Designing a minibinder against a bacterial RelE-family toxin

The site on this RelE-family toxin mixes oily and aromatic side chains with charges and amides, spread over helices, strands and loops. The chemical problem is to cover the nonpolar patches without stripping water from polar groups and leaving them unpartnered. Nothing here was measured: the structures and all effects on binding are a model's predictions.

Target sequence: MPRLEFSDRFADDLSRVTSCKVEANIYAALDNVEAFGEFGSRLIPDSILRVFGEGVRKMVVSPFGLIYTYYPEKDLVAIEALIGWRTAR

Starting binder, 90 residues: SEESLKRLLQLLILFMNLYMAAIEEDEEGKFDPDEVLKEFSKYLSPEVLKILKKIVKKIMSMSLEEMLEFEDAVMEFEAENKGSFIFLLQ

Folding the sequences together gives this model.
């Protein structure tokens, strides 16, 4: 399984989540990314790609999108951000 | 088994994410559930894959709101049963 690295941006994003239910779902999504992150969606709006790079992927955790990059050569997943899912354009 | 269920739930969440992303980007017509399931078959027993295919058939008939509610319920079930403990301990 790859190593997970968490950006400062993601830590800040997570700190503003107030719902215990949504927070638990975020942890479940991180587990999914750890197991199957190489298959995450690459259908990312251009505005997000410009900020995080063209290699990012998305996992939906309503109302957020979990933004991450998979680096197979390093066996690493970089967790980049937690942003509004429907407003990510 | 517990491992088979966890893998089923994880792949189900992933399927819904791919489908919802295709809907959001107006690429529904290019989304091929059979190709996605072909890739997923590498990680599942034939028995579990059959269950996944039945659930996917239901998902493909859902509205976006129904799908978001279903995904939330699946993630909540996975979090309560095992997957979230690893991250909660970190």
């Amino acid at each position: 399984m790859p190593r997970l690295e968490f950006s400062d941006r993601f830590a800040d994003d997570l700190s503003r989540v107030t719902s215990c239910k949504v927070e638990a779902n975020i942890y479940a999504a991180l587990d999914n990314v750890e197991a199957f992150g190489e298959f995450g969606s690459r259908l990312i709006p251009d505005s997000i790609l410009r900020v995080f790079g063209e290699g990012v992927r998305k996992m939906v955790v309503s109302p957020f999108g979990l933004i991450y990059t998979y680096y197979p050569e390093k066996d690493l997943v970089a967790i980049e951000a937690l942003i509004g899912w429907r407003t990510a354009r | 088994s517990e491992e088979s269920l966890k893998r089923l739930l994880q792949l189900l969440i992933l399927f819904m994410n791919l489908y919802m992303a295709a809907i959001e980007e107006d690429e529904e017509g290019k989304f091929d559930p059979d190709e996605v399931l072909k890739e997923f078959s590498k990680y599942l027993s034939p028995e579990v894959l059959k269950i996944l295919k039945k659930i996917v058939k239901k998902i493909m008939s859902m509205s976006l709101e129904e799908m978001l509610e279903f995904e939330d319920a699946v993630m909540e079930f996975e979090a309560e049963n095992k997957g979230s403990f690893i991250f909660l301990l970190q």

Each mutant is made from the best design so far and compared with it. Replacements always refer to the binder. The starting design cannot be placed on the target with confidence, so its contacts are unknown.

1. What does L11W/N17F do, putting two aromatic rings into the binder's first helix? The pair is predicted to be harmful. The mutant has no reliable placement either, so contacts offer no explanation, and neither replacement can be blamed alone.

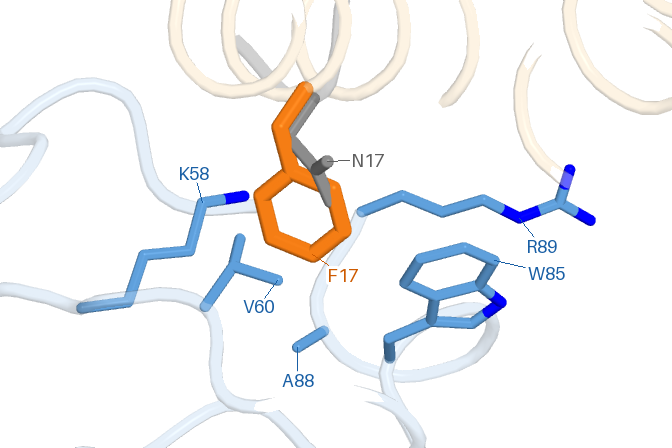
N17F near target Lys58, Val60 and Trp85, with the designs superimposed; close-ups show the old side chain in gray, the new in orange and target residues in blue. Only one of the repeated predictions is pictured each time, with dashes for its possible hydrogen bonds; the discussion ignores those that don't recur across predictions.

2. How does Y43M fare, exchanging a ring in the second helix for a flexible thioether? Predicted affinity decreases. The binding arrangement remains uncertain, though a flat aromatic face may offer packing that methionine cannot.

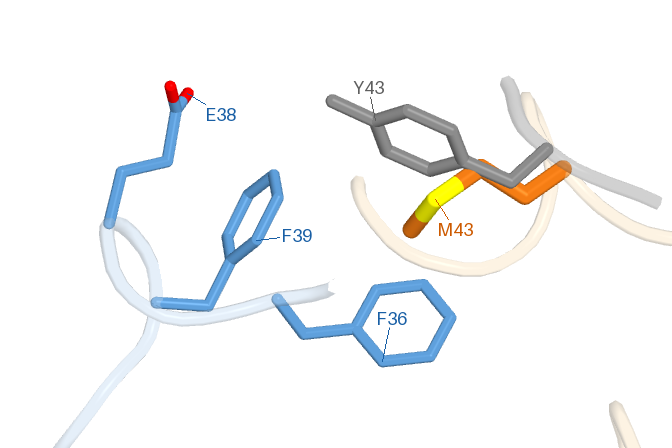
Y43M with target Phe36, Glu38 and Phe39.

3. What follows from L14Q, which puts an amide in place of a first-helix leucine? This mutant is expected to be a weaker binder. There are no trustworthy contacts to consult, but a polar group may be unwelcome here.

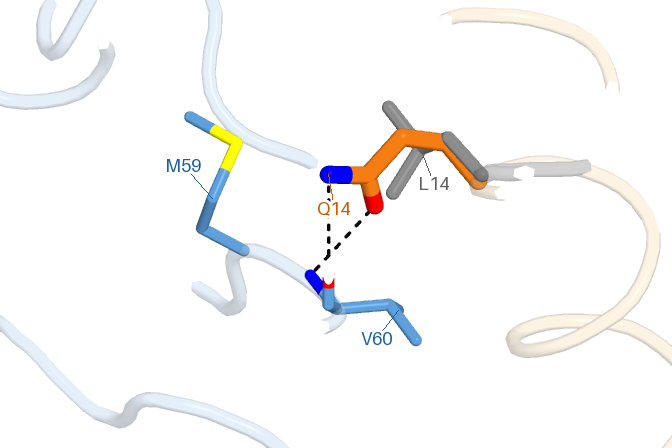
L14Q near target Met59 and Val60, with the designs superimposed.

4. What about E39D/E78A, shortening an acid in the second helix and removing one from the fourth? The pair is predicted to be harmless, but no help. Placement stays uncertain, and the starting design is retained.

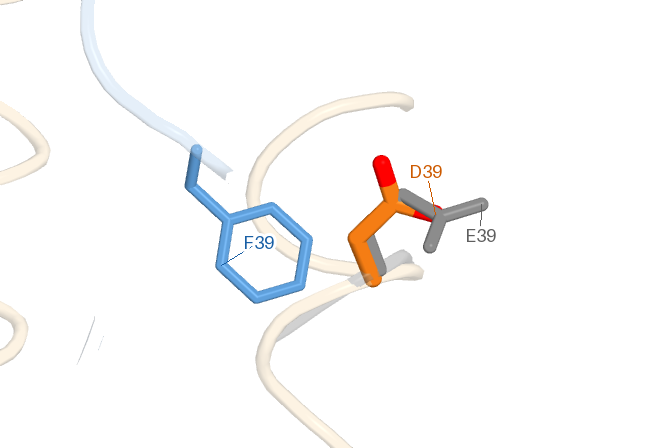
E39D with target Phe39.

5. How does I13V/A79L compare, with less bulk in the first helix and more in the fourth? It is predicted to bind worse. With no dependable model of the complex, this result alone cannot say which replacement is responsible.

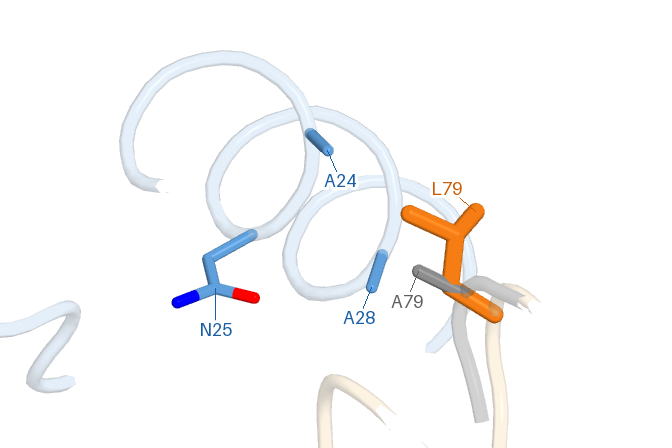
A79L with target Ala24, Asn25 and Ala28.

6. What happens with M75N, which makes a fourth-helix side chain shorter and polar? It is expected to reduce affinity. The mutant again lacks a settled position, but the result suggests that this spot prefers a nonpolar residue.

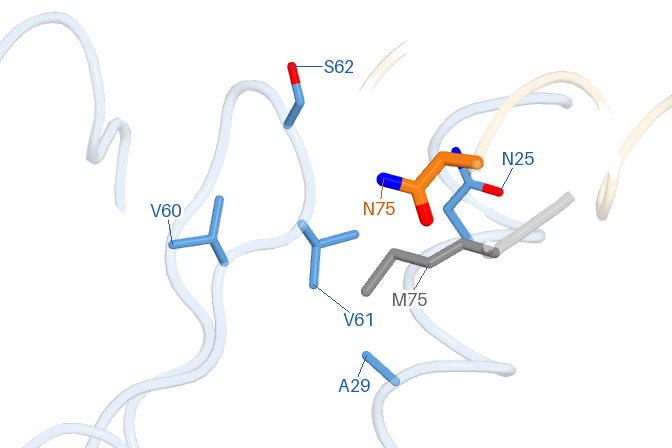
M75N with target Asn25, Ala29, Val60 and Val61.

7. What does E76T do, trading a fourth-helix acid for a small, neutral alcohol? Predicted affinity increases, and E76T is carried forward. The binder now takes a credible position, with its Thr76 against target Lys21. Removing an acid near a lysine is not an obvious gain, so the compact shape may matter more than charge.

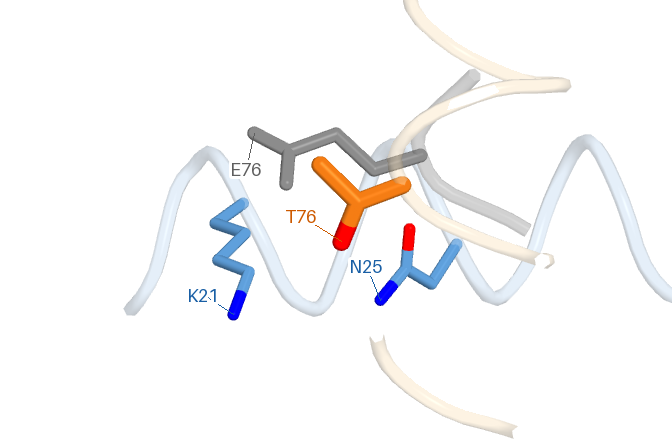
E76T with target Lys21 and Asn25.

8. Binder Glu39 rests on target Phe39, and binder Ala79 grazes target Ala24. What is the effect of E39V/A79H? It is predicted to be very harmful, and the complex becomes uncertain again. Histidine may crowd the target helix, which would fit the earlier mutant containing A79L. Valine is also a poor helix former, however, and the two effects cannot be separated.

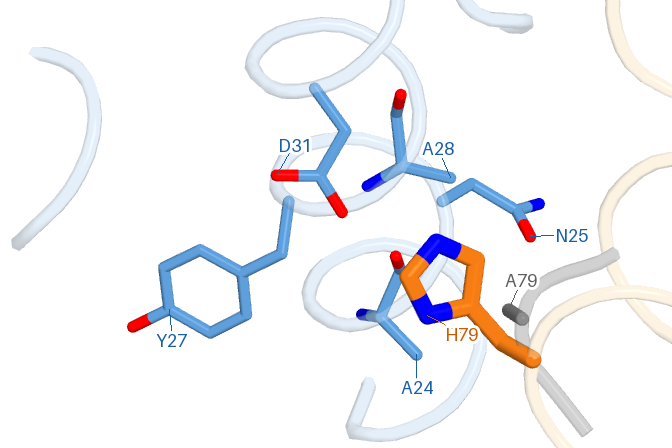
A79H with target Ala24, Asn25, Tyr27 and Ala28.

9. Binder Leu68, in the fourth helix, only brushes target Val60 and Trp85. How does L68A fare? The mutant is expected to be a weaker binder and can no longer be placed reliably. Even light nonpolar contact may matter, or the leucine may support the binder's own fold.

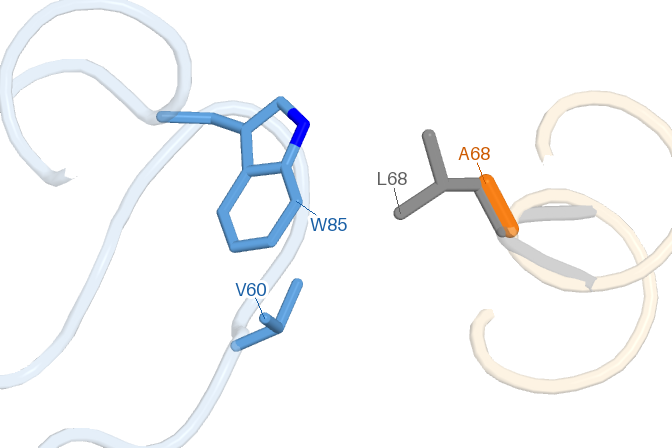
L68A near target Val60 and Trp85, with the designs superimposed.

10. Binder Ile13 lightly touches target Asn32 and Met59. What does I13V do by itself? It is predicted to be helpful and is kept. Val13 just reaches target Asn32, while binder Glu24 gains a backbone hydrogen bond with target Arg89 and binder Phe40 meets target Phe39. Losing a methyl group perhaps lets the helix settle differently. This also casts suspicion on A79L in mutant 5, although that design lacked E76T.

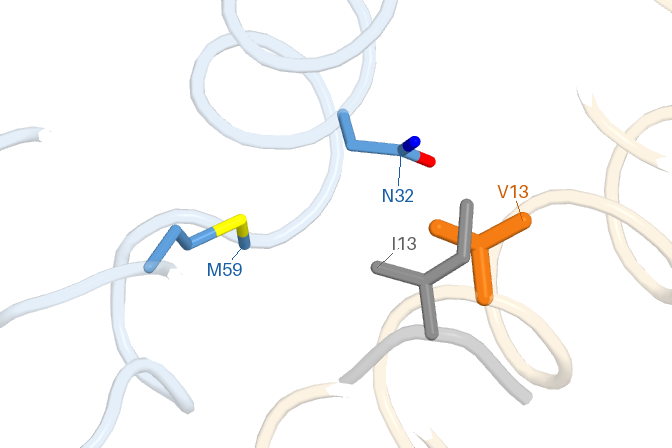
I13V with target Asn32 and Met59.

11. Binder Lys30 lies in a loop without lasting target contact, while binder Met75 covers target Asn25, Ala28 and Ala29. What comes of K30N/M75L? Predicted affinity increases greatly, and both replacements stay. Asn30 still has no steady partner, but Leu75 keeps methionine's contacts and adds target Val61. Binder Val13 now packs against target Met59, and binder Thr76 and Glu78 hydrogen-bond to target Asn25 and Asn32, respectively. The contacts gained by binder Glu24 and Phe40 in mutant 10 disappear. A better fit for the branched leucine is plausible, given how asparagine fared there, but K30N may contribute too.

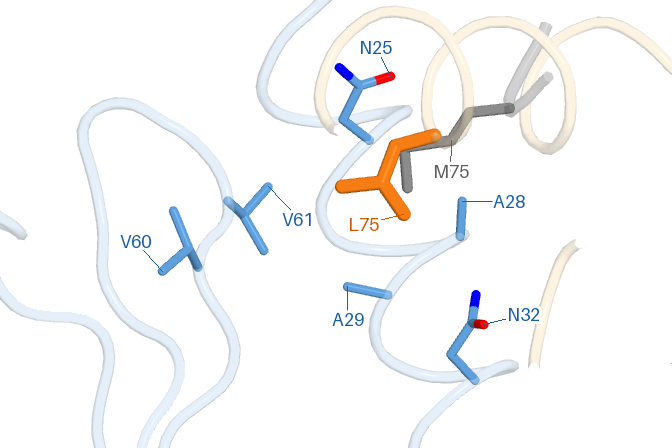
M75L with target Asn25, Ala28, Ala29 and Val61.

12. Binder Glu25, in the first helix, lies against target Leu43 and Pro45 and forms a salt bridge with target Arg89. Binder Tyr43 packs against target Phe36 and Phe39. How does E25Q/Y43H compare? It is predicted to bind much worse, with no convincing placement left. Glutamine cannot form the salt bridge, and histidine offers a smaller, more polar ring. Either could be costly, and the second would agree with Y43M.

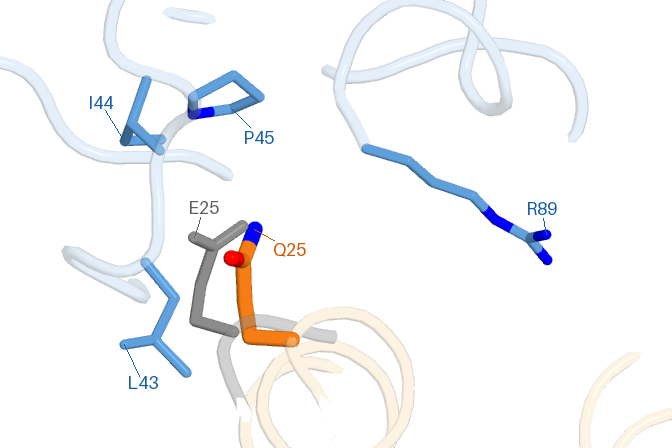
E25Q with target Leu43, Pro45 and Arg89.

13. Binder Phe40, in the second helix, has no persistent target contact at this stage. What does F40M do? It is expected to reduce affinity sharply. Met40 finds no steady partner either, and the binder shifts on the target. Direct contacts do not explain the loss; the ring may brace the binder's helices.

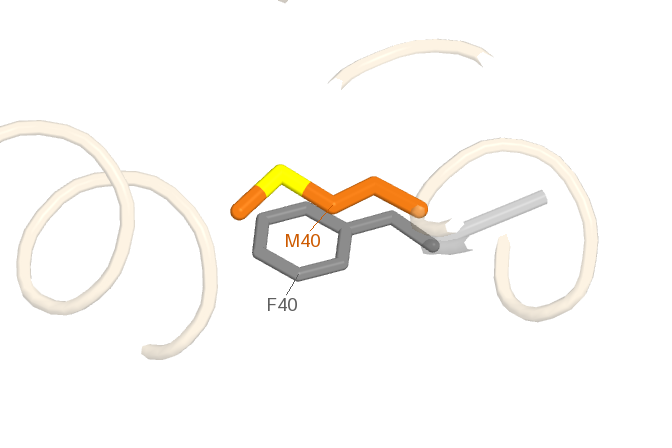
F40M, with no target residue close enough to be drawn.

14. Binder Leu14 packs against target Phe39, and binder Glu78 hydrogen-bonds to target Asn32. What happens with L14A/E78L? The mutant is expected to be a stronger binder and becomes the best design so far. Ala14 barely reaches target Asn32, and Leu78 skims target Ala28 and Asn32. Elsewhere, binder Lys6 gains a salt bridge with target Asp31, while binder Gln10 gains a hydrogen bond to that aspartate and a backbone hydrogen bond with target Asn32. Alanine, small and nonpolar unlike the glutamine tried earlier, may let the first helix sit closer, but neither replacement is tested alone.

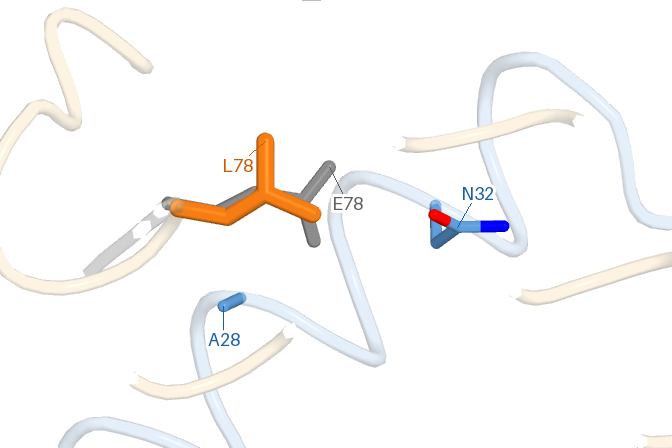
E78L with target Ala28 and Asn32.

15. Binder Glu71, in the fourth helix, makes glancing contact with target Met59 and Val60. What is the effect of E71N? It is predicted to bind worse. Asn71 forms a hydrogen bond to the backbone of target Val60, but binder Leu75 loses its packing against target Met59. The new bond apparently fails to repay the disturbed nonpolar fit.

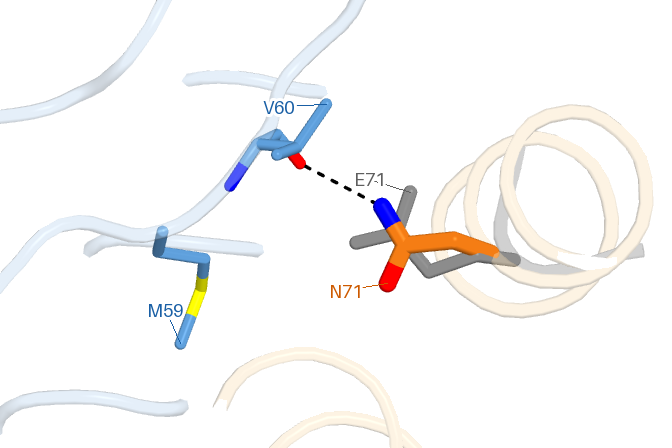
E71N with target Met59 and Val60.

16. Binder Gln10 hydrogen-bonds to target Asp31, shares a backbone hydrogen bond with target Asn32, and packs against target Asn32 and Phe36. How does Q10M fare? Predicted affinity decreases steeply. Methionine touches all three and keeps the backbone bond, but the bond to the aspartate is gone. Binder Glu27 also loses target Leu43, and binder Leu75 loses target Met59. The amide probably satisfies the target's carboxylate and helps align the wider interface.

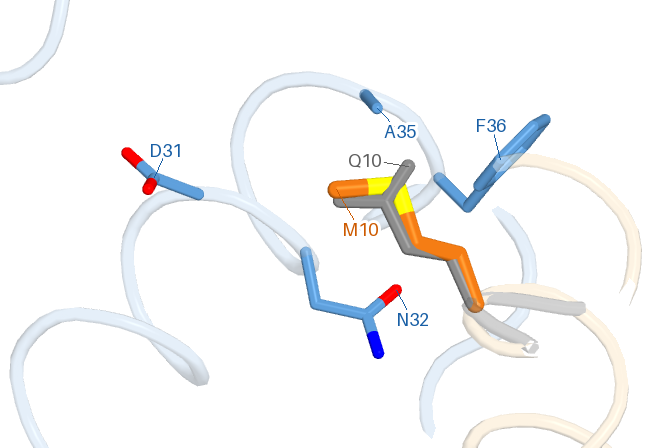
Q10M with target Asp31, Asn32 and Phe36.

The best design overall is mutant 14, which carries I13V/L14A/K30N/M75L/E76T/E78L. It is predicted to bind far better than the start, and its interface is modelled with confidence.

Final binder: SEESLKRLLQLLVAFMNLYMAAIEEDEEGNFDPDEVLKEFSKYLSPEVLKILKKIVKKIMSMSLEEMLEFEDAVLTFLAENKGSFIFLLQ

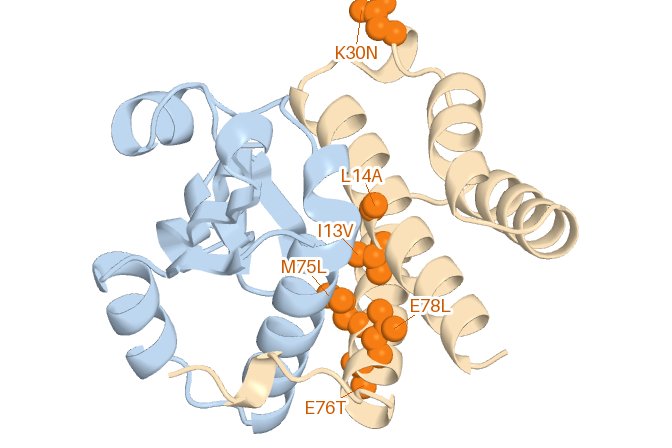
The final complex, with the target in pale blue, the binder in pale orange and side chains that differ from the start as orange spheres.

The predictions favor a binder that covers the target's nonpolar patches and supplies polar partners beside them. In the fourth helix, that means leucine at 75 against target Ala28, Ala29, Met59 and Val61, leucine at 68 against target Trp85, and threonine at 76 bonding to target Asn25. In the first helix, they favor valine at 13 against target Met59 and a hydrogen-bonding glutamine at 10 facing target Asp31. Alanine at 14 and leucine at 78 are supported as a pair. The second helix does best with aromatics: binder Tyr43 meets target Phe36 and Phe39, and binder Phe40 also reaches target Phe39 in the final model. Salt bridges join binder Lys6, Glu24 and Asp72 to target Asp31, Lys58 and Lys21, respectively, though none is tested directly.

The predictions argue against amides at binder positions 14, 71 and 75, against methionine at 10, 40 and 43, and against trimming binder Leu68. More tentatively, since the evidence comes from paired replacements, they discourage bulk at binder position 79 and removing the charge of binder Glu25.